The starting design was a 92-residue minibinder modelled against a DUF3107 domain-containing protein from an Actinomycetota bacterium. All structures and binding effects described here were predicted by computation, and none was measured.

Target sequence: MDVRIVTVNTARELTYMVDGTAGDIAQAVNASLTSGAPLTLTDDKGRTVIVAADKIAAVEIGVATERRVGFTG

Starting binder sequence: SNEPEDLVLVIPSIKDDPKEAIREFEKFVARYLRLISRKKDPIARRRLIDNTIAILEVVLKWVEENDDGDSKDLKILKRKVKKYIKILKKLR

Here is the predicted structure of the unmutated complex.
């Protein structure tokens, strides 16, 4: 599942191929934002991605991978 | 240019690449200790410390859930995570 995380201070877009269904990922995002605990996801390479809840501006689940080429981080 | 404070940690699988997991953890902690030391506003500094601790506590839980008792590298990572949580709590 393609997941795009937009962070609040850097306006960076972080894109990962995340294991799980869209429903499972949405539940993890909602739990993080509600509790203030970091969001934890596993990508398709077995990496663990941990994001501070305070830094999450948006999470887009199932987003197409079309992105403009640039020097945004 | 400024280093982003997005508080994202990406750790490779501790099963497949445990030494790189330790190295990525150490890079993250070193980076955020430096950012904390430069944060002059005491409210923002404490918030950065608390967020860093929260990430390290997720790492600790993750290590404990994956610890079968036989991995030397998991024991090393667990010990390092506990050490830095103590350091960060003293800085609060």
């Amino acid at each position: 599942m393609d997941v795009r995380i937009v962070t609040v201070n850097t306006a960076r877009e972080l894109t990962y191929m995340v294991d799980g269904t869209a429903g499972d990922i949405a539940q993890a995002v909602n739990a993080s934002l509600t509790s203030g605990a970091p969001l934890t996801l596993t990508d398709d390479k077995g990496r663990t991605v941990i994001v501070a809840a305070d830094k999450i501006a948006a999470v887009e689940i199932g987003v197409a991978t079309e992105r403009r080429v640039g020097f945004t981080g | 240019s400024n280093e982003p404070e997005d508080l994202v940690l990406v750790i490779p699988s501790i099963k497949d690449d445990p030494k790189e997991a330790i190295r990525e953890f150490e890079k993250f902690v070193a980076r955020y200790l430096r950012l904390i030391s430069r944060k002059k506003d005491p409210i923002a500094r404490r918030r950065l410390i608390d967020n860093t601790i929260a990430i390290l506590e997720v790492v600790l839980k993750w290590v404990e859930e994956n610890d079968d008792g036989d991995s030397k590298d998991l024991k090393i990572l667990k010990r390092k995570v506990k050490k830095y949580i103590k350091i960060l709590k003293k800085l609060r």

The binder lay along the edge of a target β-strand, with its L7, L9 and I11 forming backbone hydrogen bonds to target A52, I50 and T48. Between them, binder V8 and V10 rested against the target's sheet, while the N-terminal loop reached target T7, T10, R12 and K55. The binder's second helix covered target P38, T40, T48 and I50 and made polar contacts with target D54. Mutations below always refer to the binder, and the starting design served as the first lead.

## Variant 1: L7Y/V10K

Binder L7 lay against target A52 and K55, and V10 against target Y16, R47 and V49. The pair of mutations was predicted to weaken binding severely. No reliable bound arrangement emerged. A lysine may be unwelcome beside the target's positive R47 and nonpolar V49, but the tyrosine could also have contributed.

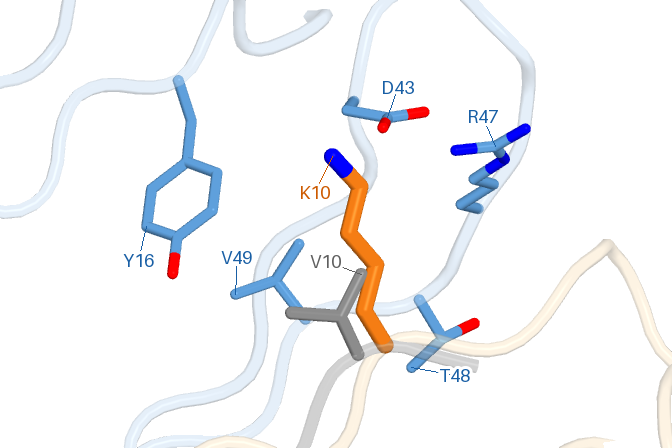
V10K near target Y16, D43, R47, T48 and V49, with the old side chain gray, the new one orange and target residues blue. Throughout, dashed lines are the polar contacts of just the one model drawn; the discussion ignores those that don't recur across predictions.

## Variant 2: R47M/V58A

In the second helix, binder R47 formed a salt bridge with target D54, and V58 touched target P38, T40 and I50. Predicted affinity fell. M47 had no lasting contact with the target, and A58 kept P38 and I50 but no longer reached T40. Losing the charge pair, shrinking the nonpolar side chain, or both probably outweighed the contacts gained elsewhere.

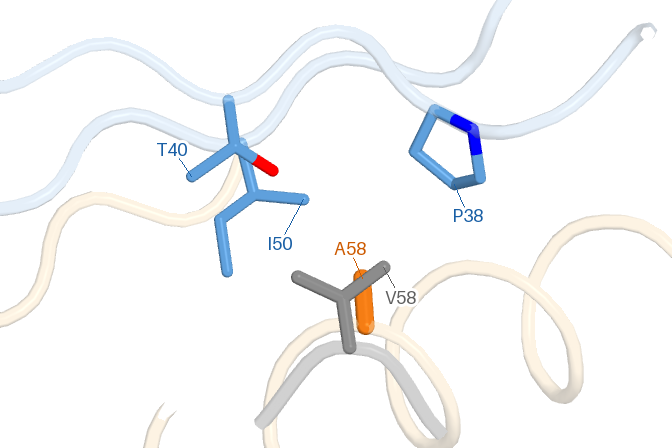
V58A with target P38, T40 and I50.

## Variant 3: D6N/S13N

Binder D6 touched target T7 and formed a salt bridge with target R12, while S13 only grazed target G46 and R47. The modelled interface deteriorated sharply, and the binder could not be placed with confidence. Asparagine lacks the charge that paired D6 with R12, although its effect could not be separated from that of S13N.

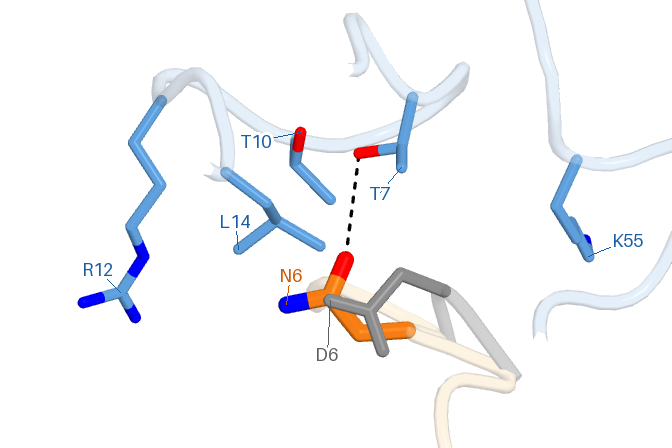
D6N with target T7, T10, R12, L14 and K55.

## Variant 4: L9Q

Binder L9 sat in the middle of the paired strand, hydrogen-bonded through its backbone to target I50. Glutamine caused a large drop in predicted affinity and left the binding mode uncertain. Because glutamine can make the same backbone bond, the cause presumably lay in the side chain, perhaps a loss of nonpolar packing that held the strand in place.

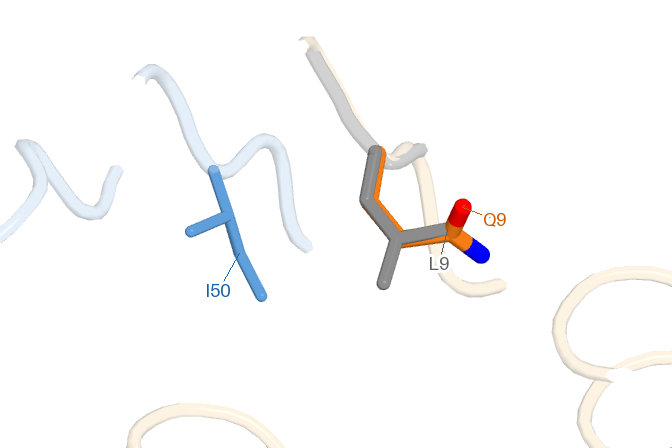
L9Q beside target I50.

## Variant 5: V8F

Binder V8 rested on target L14 and V51. The substitution was predicted to weaken binding greatly. F8 kept both neighbors and also reached target R12, and binder D6 gained a hydrogen bond to target T10. These added contacts did not explain the result, though an aromatic ring may fit poorly in a space suited to valine.

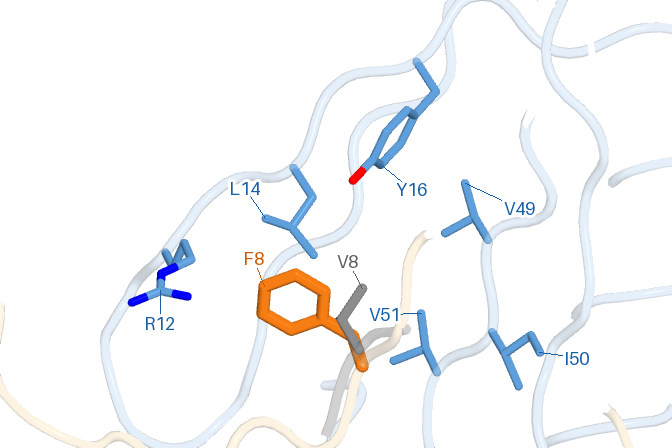
V8F with target R12, L14, Y16, V49, I50 and V51.

## Variant 6: L9A/V58S

Both binder residues met target I50, L9 through its backbone and V58 through packing that extended to target P38 and T40. Predicted affinity fell steeply, and no dependable complex was obtained. Each mutation removed nonpolar bulk, which may have undermined the strand, the helix or both.

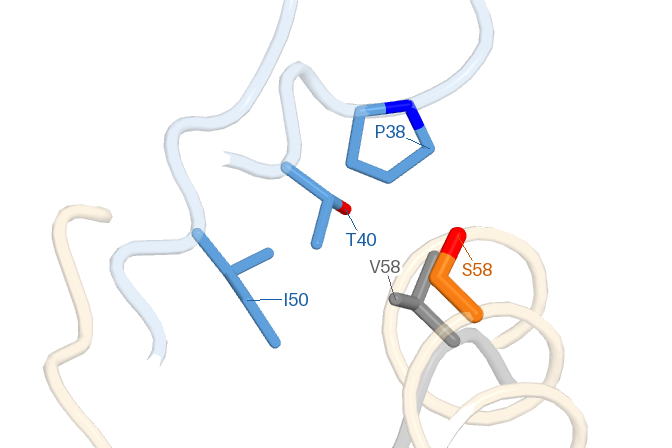
V58S with target P38, T40 and I50.

## Variant 7: V8L/V10F

Binder V8 faced target L14 and V51, and V10 faced target Y16, R47 and V49. The modelled interface deteriorated severely, with no well-defined position for the binder. Both replacements were nonpolar but larger, suggesting that this face of the strand had little spare room. Valine also favors β-strand geometry more than leucine does.

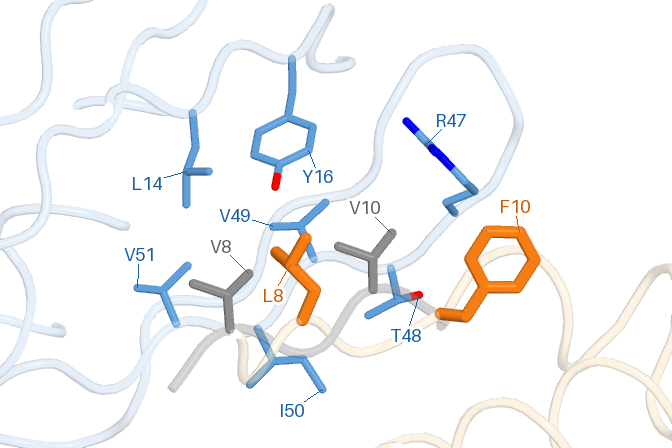
V8L/V10F laid onto the earlier design's pose, with target L14, Y16, R47, T48, V49, I50 and V51.

## Variant 8: L9E

This mutation put an acidic side chain in place of binder L9, the backbone partner of target I50. It was predicted to weaken binding greatly, and the docking became unreliable. As with glutamine, the likely problem was the loss of leucine's packing, here possibly compounded by a charge in nonpolar surroundings.

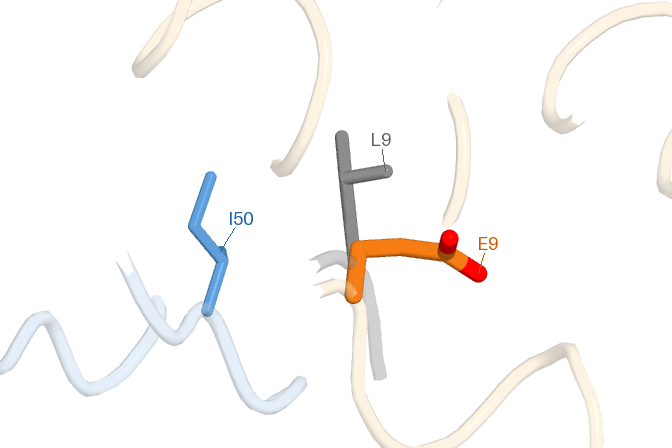
L9E beside target I50.

## Variant 9: I11L/S13P

Binder I11 formed backbone hydrogen bonding with target T48, and S13, in the following loop, brushed target G46 and R47. Predicted affinity rose, and this variant became the current lead. L11 preserved the pairing and P13 settled against G46 and R47, although binder V10 lost contact with target Y16 and binder V58 with target T40. Proline may have stiffened the loop and supplied a nonpolar surface, but neither mutation was tested alone.

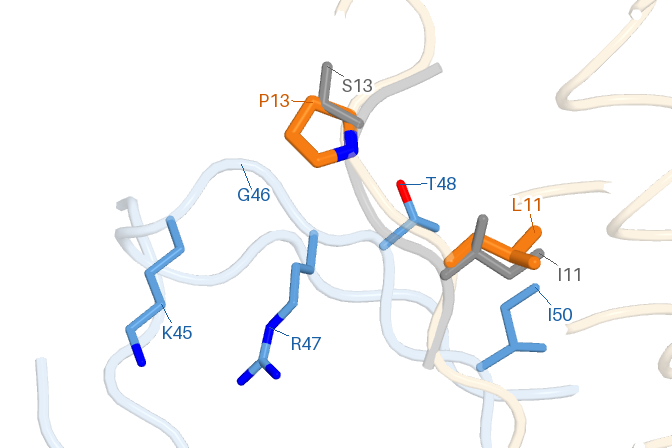
I11L/S13P with target K45, G46, R47, T48 and I50.

## Variant 10: A21G/K86R

Binder A21, in the first helix, and K86, in the third, made no persistent contact with the target. Predicted affinity was essentially unchanged from the current lead, and the mutations were not kept. Both new residues also stayed clear of the target, which probably explained the neutral result. Binder V10 regained target Y16 without evident benefit.

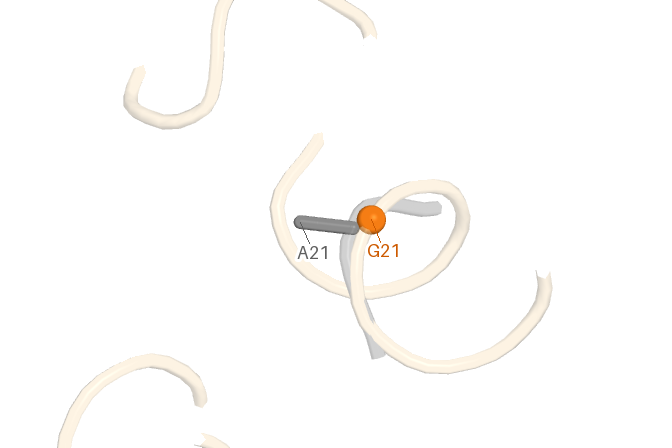
A21G, with no target residue close enough to be drawn.

## Variant 11: E5A/L7Y

In the current lead, binder E5 was only marginally in touch with target K55, while L7 lay against target A52 and K55. The modelled interface deteriorated sharply. A5 made no stable contact. Y7 kept the backbone bond to A52 and the K55 contact and added a hydrogen bond to target N9, but stopped packing against A52. Binder N51 also lost its packing with target A52 and D54, and binder D6 with target T7. The larger ring may have disturbed this corner, although both variants containing L7Y carried a second mutation.

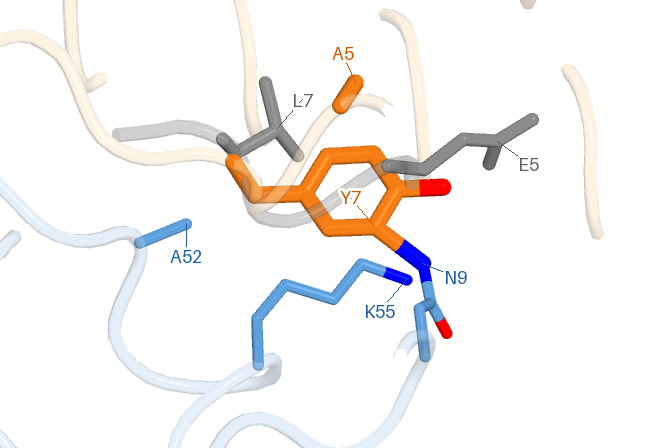
E5A/L7Y with target N9, A52 and K55.

## Variant 12: A21G

Binder A21, which lay away from the interface, was now changed alone. Predicted affinity held steady, and the current lead was retained. G21 likewise did not engage the target. The salt bridge between binder D6 and target R12 disappeared, suggesting that this charge pair was not essential.

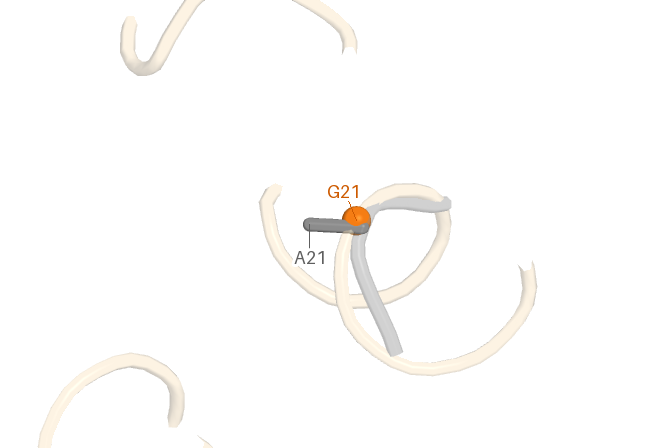
A21G, again with no target residue within drawing range.

## Variant 13: L9M

Methionine replaced binder L9, opposite target I50. The change was predicted to weaken binding. M9 maintained the backbone pairing, so the contacts offered no explanation. Methionine is nonpolar but unbranched and flexible, and the loss suggested that leucine's shape mattered as well as its hydrophobicity.

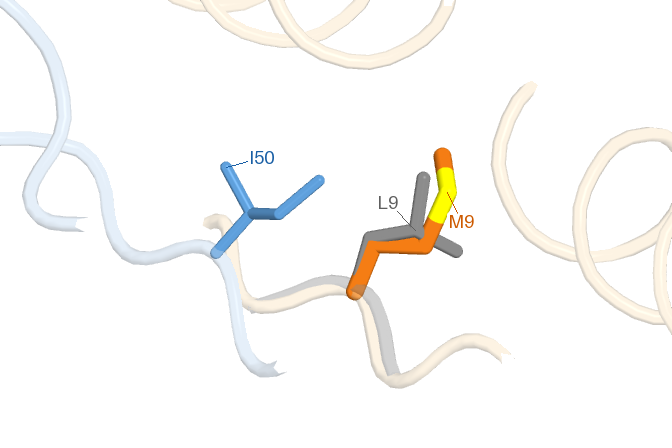
L9M beside target I50.

## Variant 14: L9M/I55V

This variant combined the same change opposite target I50 with a shortening of binder I55, which contacted target P38, I50 and A52 in the current lead. Predicted affinity fell a long way. M9 and V55 retained all of their predecessors' partners. Since L9M alone had cost less, I55V appeared to add to the penalty, perhaps by loosening the packing around I50.

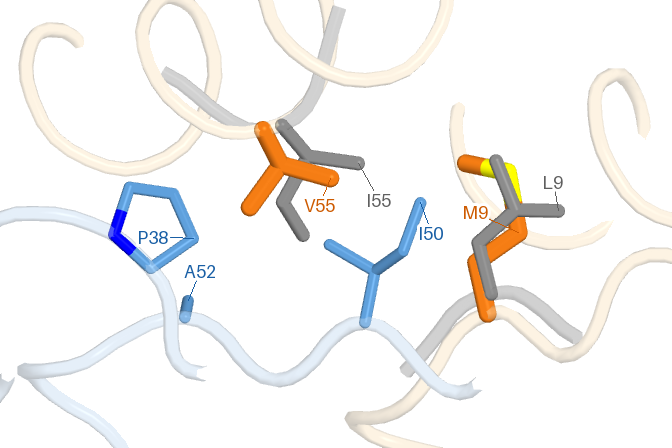
L9M/I55V with target P38, I50 and A52.

## Variant 15: N51K

Binder N51, in the second helix, touched target A52 and D54 and hydrogen-bonded to D54. The modelled interface deteriorated. K51 formed a salt bridge with D54 but lost the A52 contact. A compact amide may have suited the site better than a long cation, especially as binder R47 already offered D54 a positive partner.

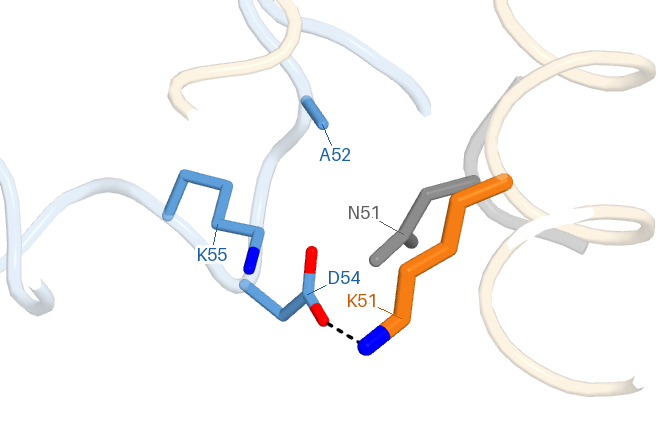
N51K with target A52, D54 and K55.

## Variant 16: L9E

Glutamate was again substituted for binder L9, the partner of target I50, this time in the I11L/S13P background. Predicted affinity dropped heavily. The backbone pairing survived and binder V10 regained target Y16, but binder N51 lost its packing with target D54 and binder I55 with target A52. These shifts were consistent with L9 helping to position the helix beside the strand.

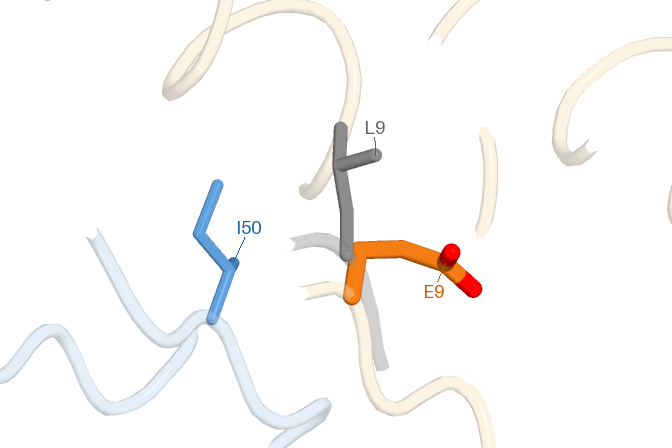
L9E in the I11L/S13P background, beside target I50.

## Variant 17: W62L

In the current lead, binder W62 in the second helix lay against target T48 and hydrogen-bonded to it. Leucine was predicted to strengthen binding, and the mutation was carried forward. L62 kept the packing with T48 without the hydrogen bond. A smaller aliphatic side chain, well suited to a helix, may have fitted this spot more easily than the indole ring.

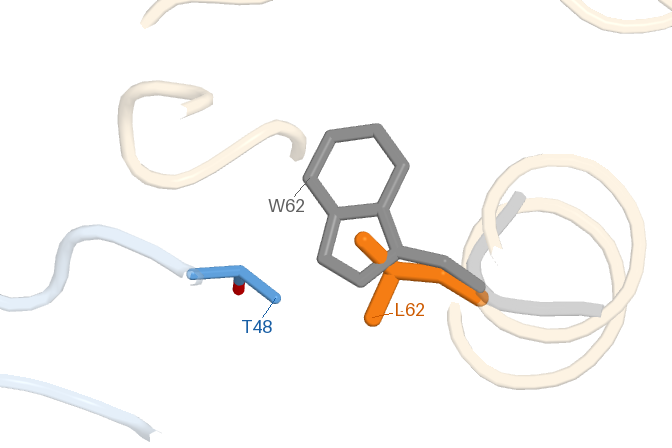
W62L beside target T48.

## The final design and the target's preferences

The best design overall was I11L/S13P/W62L. It had a confidently modelled interface and was predicted to bind far more strongly than the starting design.

Final binder sequence: SNEPEDLVLVLPPIKDDPKEAIREFEKFVARYLRLISRKKDPIARRRLIDNTIAILEVVLKLVEENDDGDSKDLKILKRKVKKYIKILKKLR

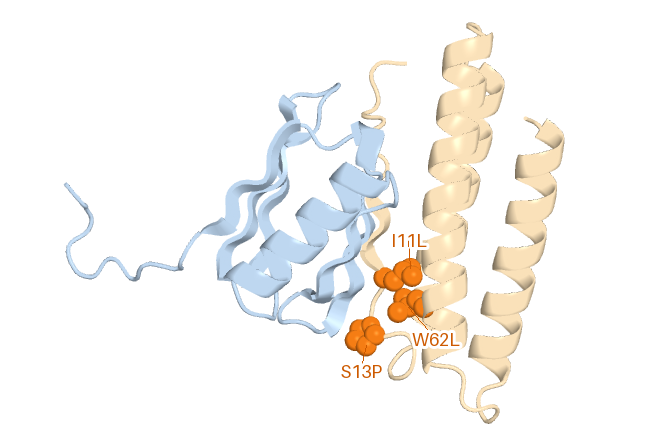
The whole final complex, with the target pale blue, the binder pale orange and the side chains that differ from the start as orange spheres.

The predictions favored a binder that paired its backbone with target T48, I50 and A52 through positions 11, 9 and 7. Along that strand, they favored compact valines at 8 and 10, facing target L14, V51, R47 and V49, and leucine at 9, where every replacement lowered predicted affinity. Leucine at 11 and proline at 13, next to target G46, were favored as a pair.

On the helix, the preferred arrangement placed binder A54, I55 and V58 over the nonpolar patch at target P38 and I50, leucine at 62 against target T48, and binder R47 and N51 beside target D54. Binder positions 21 and 86 tolerated the changes tried.

The predictions argued against phenylalanine at 8, polar or charged residues at 9, and lysine at 51. Less certainly, because these changes came in pairs, they disfavored tyrosine at 7, bulk or positive charge at 10, smaller side chains at 55 and 58, and removal of the charge at binder 47. Overall, a close fit of modestly sized side chains appeared to matter more than an added hydrogen bond or salt bridge.